User: Which surface does this two-helix minibinder cover on its target, a TrmB family transcriptional regulator from Nocardia?

Target, possibly one domain of the protein: MAFAEPEAKVLGALSTLDPSQALTARQLCRAIRLPENSIHRVLLRFSRTGLAMSTLQGPARWRCTDCGRLAITRPVYSDYVRTRP

Starting binder: PSEEERERRRIARRLFSIVHESDKILNEMDARIKRGEASESFKRAARRLERLADKAFMIAMALAA

Folding the sequences together gives this model.
Amino acid sequence: MAFAEPEAKVLGALSTLDPSQALTARQLCRAIRLPENSIHRVLLRFSRTGLAMSTLQGPARWRCTDCGRLAITRPVYSDYVRTRP
Amino acid sequence: PSEEERERRRIARRLFSIVHESDKILNEMDARIKRGEASESFKRAARRLERLADKAFMIAMALAA
Repeated sequence: MAFAEPEAKVLGALSTLDPSQALTARQLCRAIRLPENSIHRVLLRFSRTGLAMSTLQGPARWRCTDCGRLAITRPVYSDYVRTRP
Repeated sequence: PSEEERERRRIARRLFSIVHESDKILNEMDARIKRGEASESFKRAARRLERLADKAFMIAMALAA
């Protein structure tokens, strides 16, 4: 059973992106079907805690940091990380 | 995994759940603030709850490490 589902879903989605990719909160909302305000709050927490970062110019686009990638690999989050064949 | 590791994971999961529920409350509070329906003390309470939720999140991450 998943816990802290919004955080795990957002971090999981960001962690599967190619390093050159970043998503807006709206794009994340479409991908993981959570309310945009919830996604935004989670992203701000990740920024404050060093797990994600956003662009400073234009619409904020979000990507996972190295710390965030390590965090999502914990066994407690394994259901939210896709393994590529 | 040791019994201690299982207990740490169990506690971390509960803390993550608390963070999630706190965020639901914060979203409701933020909506009132955006509508101009909030006193300064209400705004301070929201900021305090947000800081506590951030702390709970960090503790859960440390326990799950």

Advisor: It lies across a target helix bearing R41, R45 and R48, and over a neighboring hydrophobic patch that includes F3, F46, L51 and Y77. All structures and binding effects here are computed estimates that experiments would have to confirm.

User: The first candidate changes the binder by R13I+M61Q. R13 has no stable partner, while M61 rests against target A71 and Y77. What happens?

Advisor: Predicted binding is much weaker, and no reliable pose emerges. Glutamine may be too polar for methionine's greasy surroundings, though R13I could contribute.

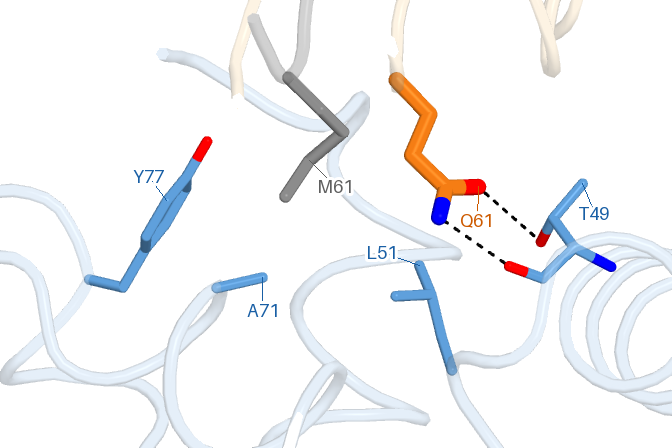
M61Q beside target T49, L51, A71 and Y77, with the old side chain gray, the new one orange and target residues blue. Dashes in these pictures mark polar contacts in a single prediction; the text counts only contacts that most of the models share.

User: What about D23Y+L26E+A64R? D23 forms a salt bridge with target R45 and sits near E7, D23 and L26 both contact target R41, and A64 grazes target R74 and V76.

Advisor: Computed binding goes down sharply, leaving the placement uncertain. Tyrosine cannot keep the salt bridge, and R64 could repel target R74.

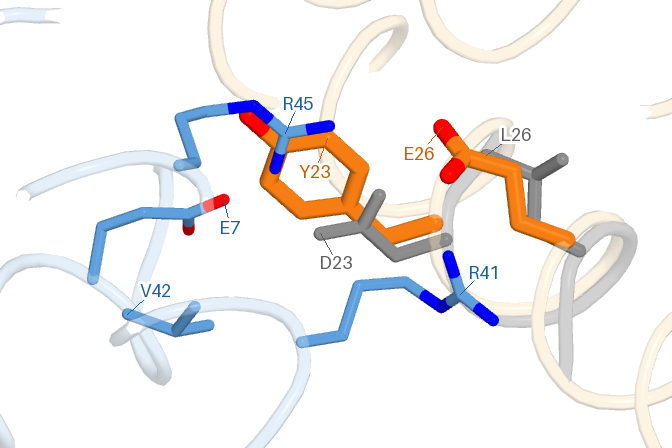
D23Y and L26E overlaid on the earlier pose, near target E7, R41 and R45.

User: In S17W+E50Y+A64Y, S17 has no lasting contact, E50 pairs with target R41 and R48, and A64 only brushes the target. How does it fare?

Advisor: The predicted effect is strongly negative, with no dependable complex. Removing an acid shared between arginines is a plausible cause, although the other bulky additions may matter.

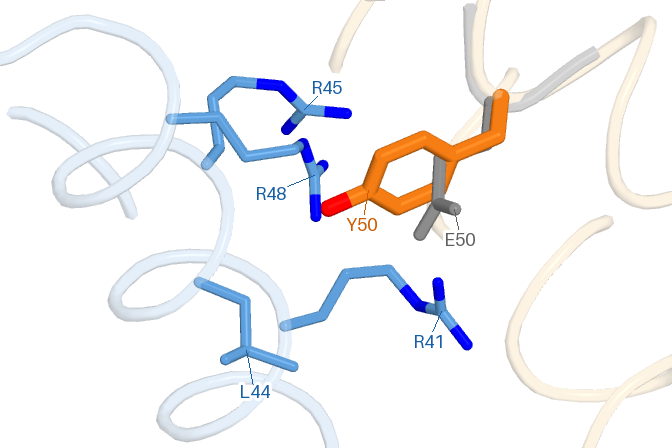
E50Y overlaid on the earlier pose, near target R41, R45 and R48.

User: And R13E+D30I+D54M? R13 lacks a steady partner, D30 skims target R41, and D54 bridges target R45 and R48.

Advisor: This is predicted to weaken binding greatly, and the pose is unresolved. Neutral replacements for both aspartates probably leave the target's arginines poorly compensated.

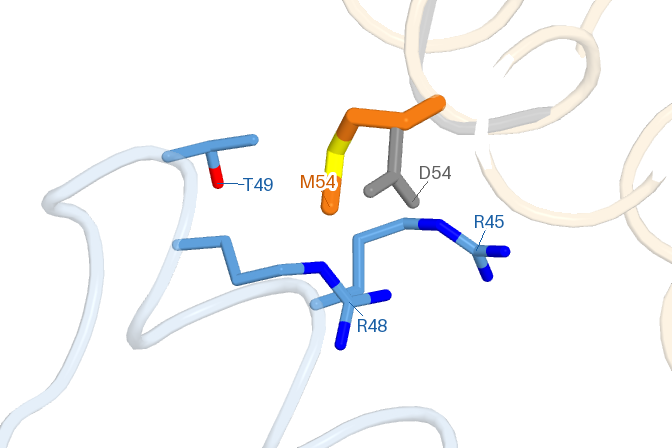
D54M overlaid on the earlier pose, near target R45, R48 and T49.

User: F16 lies against target F3 and Y77, and A53 just reaches target R45. What does F16A+A53E do?

Advisor: Computed binding drops steeply, without a trustworthy pose. Alanine likely leaves a gap among the target's aromatic rings, and an extra acid near R45 brings no evident rescue.

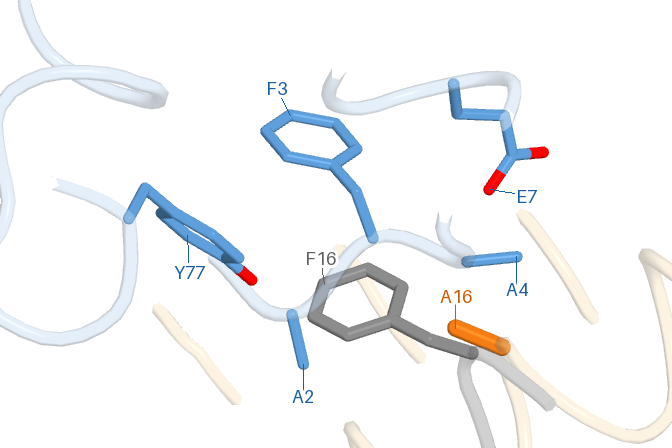
F16A beside target F3, A4, E7 and Y77.

User: Next is V19M+D23N+N27D. V19 lightly touches target E7 and R45, D23 pairs with target R45, and N27 hydrogen-bonds to target S38 and R41.

Advisor: Predicted binding is far weaker, and the binder finds no clear placement. Net charge is unchanged, so the acid's exact location may matter, or methionine may crowd the interface.

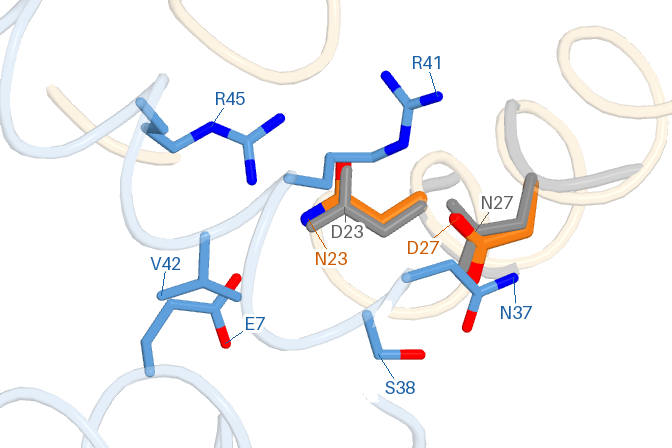
D23N and N27D overlaid on the earlier pose, near target S38, R41 and R45.

User: How about L26I+F57P+A64I? L26 leans on target R41, F57 nestles among target R45, F46, T49 and L51, and A64 sits at the edge.

Advisor: The predicted effect is heavily negative, with no credible pose. Proline is the likeliest cause, since it removes a well-packed ring and a backbone hydrogen-bond donor within the second helix.

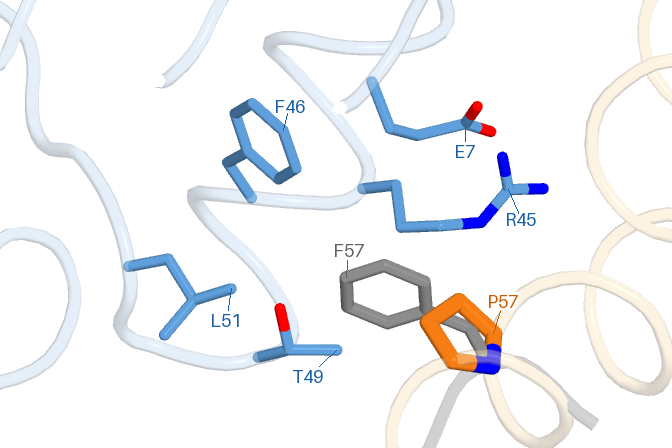
F57P overlaid on the earlier pose, near target R45, F46, T49 and L51.

User: P1S+N27D+F57E alters that same phenylalanine, along with N27 at target S38 and R41, and P1, which has no regular contact. The result?

Advisor: Computed binding falls a long way, and the complex is poorly defined. Even with target R45 nearby, glutamate probably suits the hydrophobic surface of F46 and L51 badly.

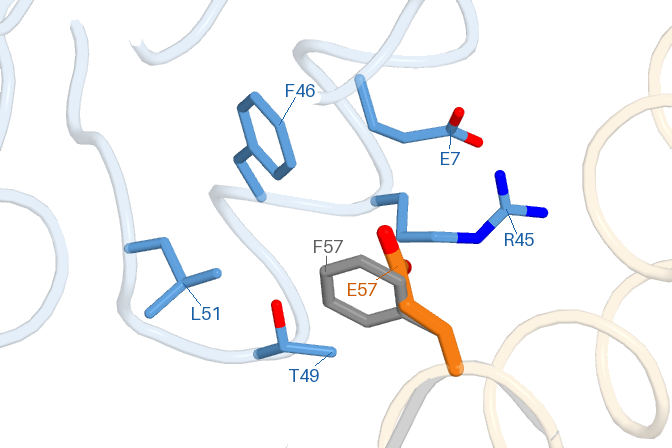
F57E overlaid on the earlier pose, near target R45, F46, T49 and L51.

User: What of F16L+L26V, at the contacts with target F3 and Y77 and with target R41?

Advisor: The pair is predicted to weaken binding substantially, and no firm pose results. Both replacements are hydrophobic but smaller, suggesting that shape and reach matter at one or both sites.

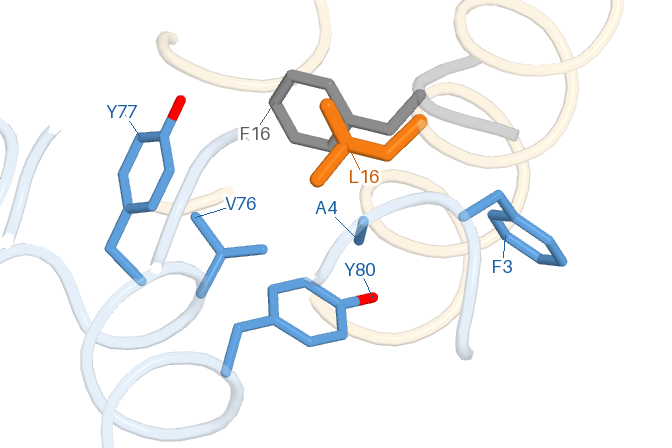
F16L beside target F3, A4, V76 and Y77.

User: In A53D+M61Y+A65D, the alanines graze target R45 and R74 respectively, and M61 meets target A71 and Y77. What follows?

Advisor: Predicted binding is much weaker, with the placement in doubt. A rigid tyrosine may not fit where flexible methionine does, and aspartate is a poor helix former at 53.

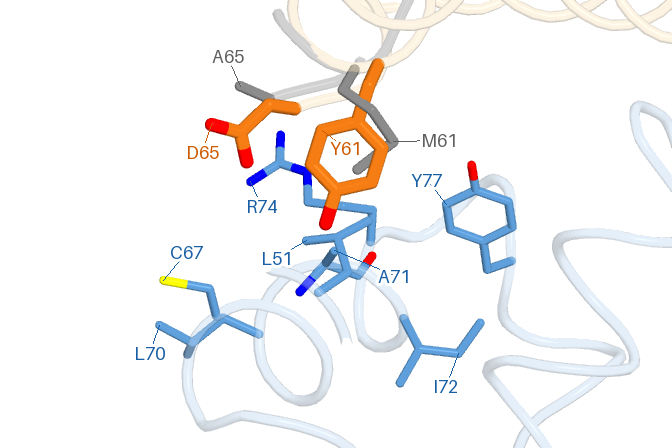
M61Y and A65D overlaid on the earlier pose, near target A71, R74 and Y77.

User: And D23N+L26I+A64G? D23 pairs with target R45, L26 contacts target R41, and A64 is peripheral.

Advisor: Computed binding goes down markedly, and no convincing pose appears. Asparagine keeps aspartate's shape without its charge, which may be costly beside arginine, while isoleucine's branching could disturb packing.

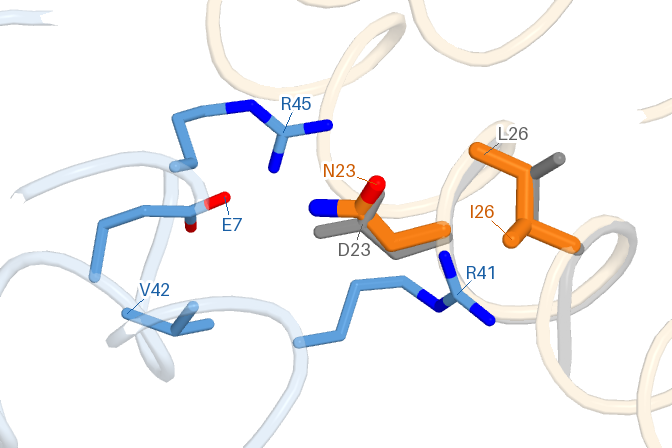
D23N and L26I overlaid on the earlier pose, near target E7, R41 and R45.

User: What does A53N+A64L do? A53 skims target R45, and A64 skims target R74 and V76.

Advisor: It is predicted to strengthen binding and becomes the best design so far. L64 packs against target V76 and Y77, while N53 still only grazes R45. Binder F16 and H20 gain contact with target E7, H20 through a hydrogen bond, though D54 loses its bridge to target R45. The leucine's hydrophobic packing is the likelier source of the gain.

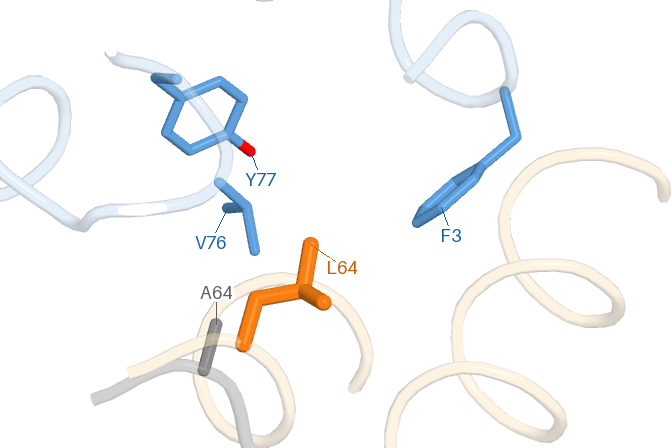
A64L beside target F3, V76 and Y77.

User: Building on that, what about F16K+N27D+K55A? F16 now touches target F3, A4 and E7, N27 hydrogen-bonds to target R41, and K55 has no steady partner.

Advisor: The predicted effect is strongly negative, without a reliable pose. Lysine could pair with target E7, but probably cannot replace the ring's packing. N27D remains a suspect too.

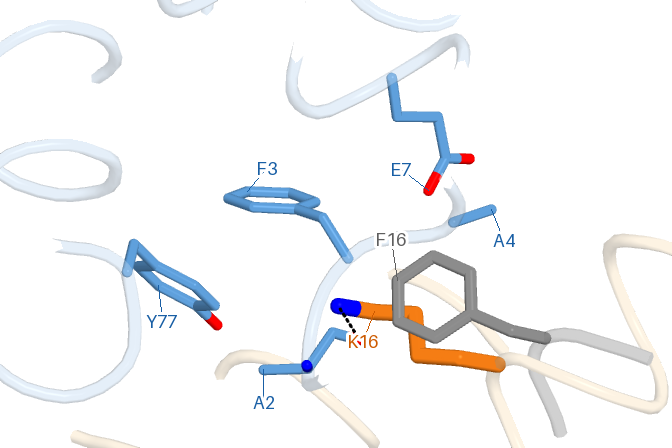
F16K beside target F3, A4 and E7.

User: Next is R51A+N53A+A56I. Binder R51 and A56 make no lasting contact, and N53 brushes target R45.

Advisor: Computed binding goes up, making this the best design so far. None of these positions gains a contact. Elsewhere, D54 recovers its bridge to target R45, V19 packs against that arginine, and F16 trades target A4 and E7 for A2, while R13 loses a contact with target F3. The cause is unclear, although removing a positive charge could help against an arginine-rich face.

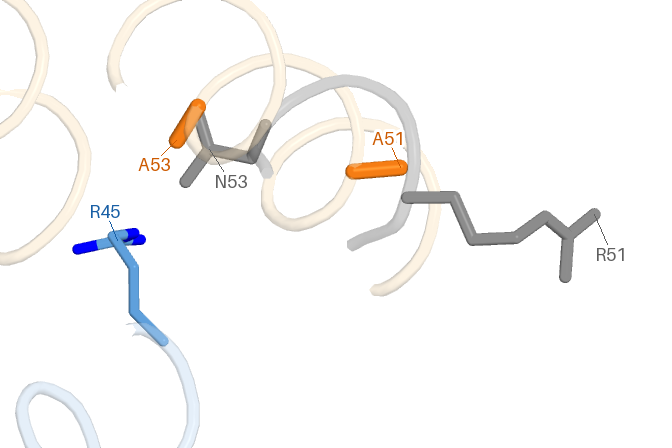
N53A and R51A, shown with target R45.

User: From there, how does H20D+F57P+M58K fare? H20 rests on target A4 and P6, F57 on target F3, R45, F46, T49 and L51, and M58 on target T49.

Advisor: Predicted binding is far weaker, and the pose is indeterminate. Proline again threatens the helix, while the new charges may clash with like charges on target E7 and R48.

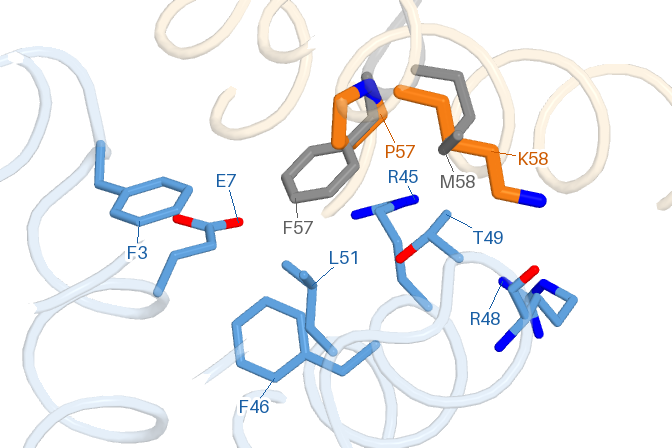
F57P and M58K overlaid on the earlier pose, near target R45, F46, R48 and T49.

User: And R13H+F16Y+L64S? R13 hydrogen-bonds to the backbone of target M1, F16 touches target A2 and F3, and L64 covers target V76 and Y77, with a backbone hydrogen bond to R74.

Advisor: These are predicted to weaken binding considerably, leaving no dependable complex. Serine presumably gives up the leucine's packing, and tyrosine's hydroxyl may be awkward to accommodate.

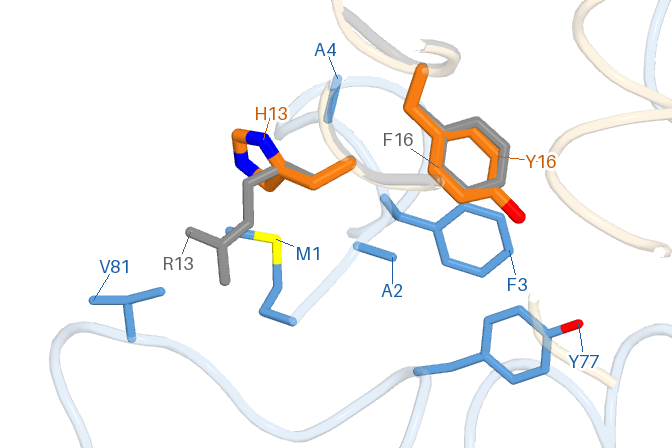
F16Y and R13H overlaid on the earlier pose, near target M1, A2 and F3.

User: What about R9W+I56A+A65P? R9 lies on target V76, I56 has no stable contact, and A65 just reaches target R74.

Advisor: Predicted binding is much stronger, so this is now the best design so far. W9 spreads over target F3, P75 and V76, P65 makes a backbone hydrogen bond with target R74, and A56 stays out of contact. R13 regains target F3 and F16 returns to target A4 and E7, while V19 loses its packing on target R45. Tryptophan's broad ring likely covers the hydrophobic patch better, and proline may steady the tail, but their contributions cannot be separated.

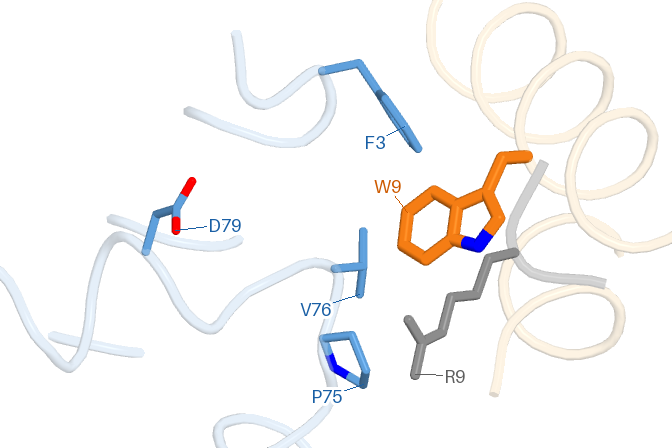
R9W beside target F3, P75 and V76.

User: Applied to that design, what does D54A+P65S do? D54 bridges target R45 and R48, and P65 has its backbone bond to target R74.

Advisor: Computed binding goes down sharply, with no clear pose. As with D54M, the missing carboxylate is a likely reason, and serine may also loosen the tail.

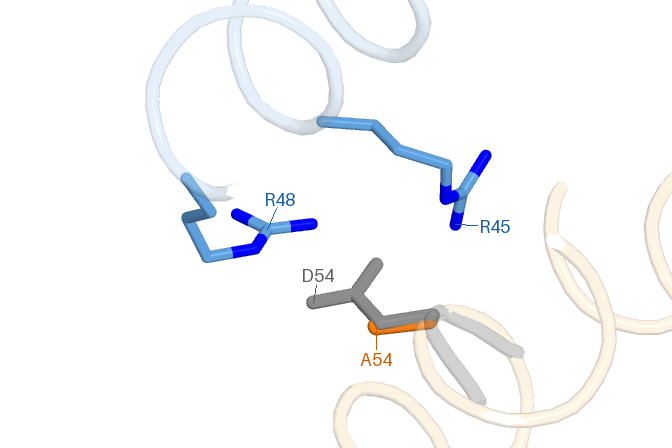
D54A overlaid on the earlier pose, near target R45 and R48.

User: And W9I+L26Y+P65Y? W9 covers target F3, P75 and V76, L26 leans on target R41, and P65 bonds to target R74.

Advisor: The predicted effect is strongly negative, and the binder shifts position. I9 now meets target T49, Y26 has no steady partner, and Y65 packs against target E7, R45 and T49, hydrogen-bonding to E7. F16 loses target F3 and E7, and H20 loses its hydrogen bond. The new contacts apparently cannot make up for those abandoned.

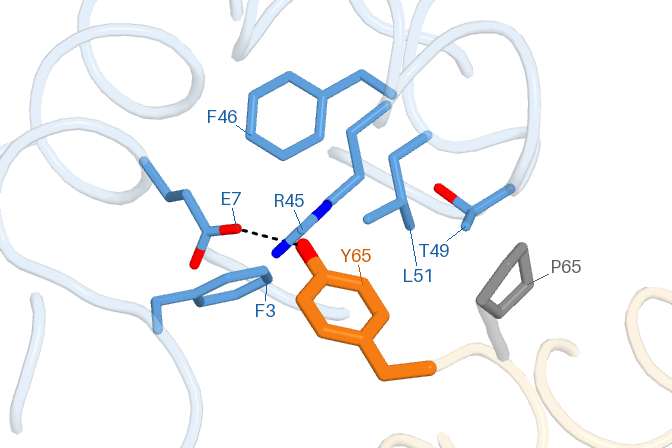
P65Y with the old binder overlaid on the new pose, near target E7, R45 and T49.

User: Which design is best overall, and what does this target want?

Advisor: The best carries R9W+R51A+A64L+A65P, with positions 53 and 56 back at alanine. Its modelled interface is confident, and its predicted binding is much stronger than the starting design's.

Final binder: PSEEERERWRIARRLFSIVHESDKILNEMDARIKRGEASESFKRAARRLEALADKAFMIAMALLP

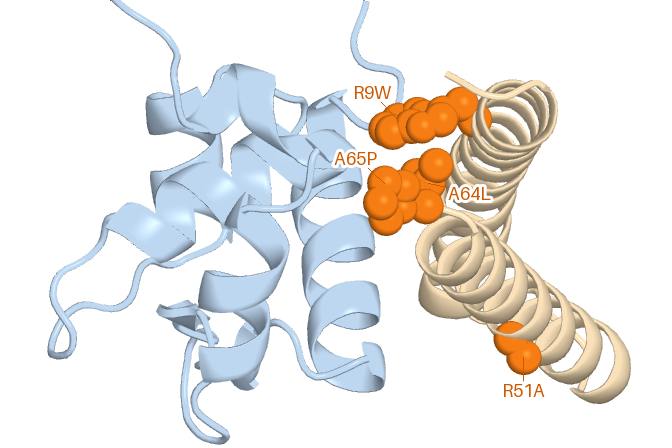
The final complex, with the target pale blue, the binder pale orange and side chains that differ from the start as orange spheres.

Every candidate combines substitutions, so preferences at individual positions are inferences. The predictions favor binder acids at 23, 50 and 54 facing target R41, R45 and R48, with D30 also pairing with R41 in the final model. They favor keeping binder L26 and N27 against target R41, and H20 against target P6 and E7.

On the hydrophobic side, they favor binder W9 and F16 around target F3 and V76, and binder F57 against target F46, T49 and L51, with M58 alongside. Binder M61 and L64 supply nonpolar packing around target V76 and Y77, and both join P65 in backbone hydrogen bonds with target R74.

The predictions argue against neutralizing the central acids, replacing either phenylalanine, making 61 or 64 polar, and putting proline inside the second helix. Nor do they support adding acids indiscriminately: every candidate with a new one at 27, 53 or 57 has much weaker predicted binding, despite the nearby target arginines.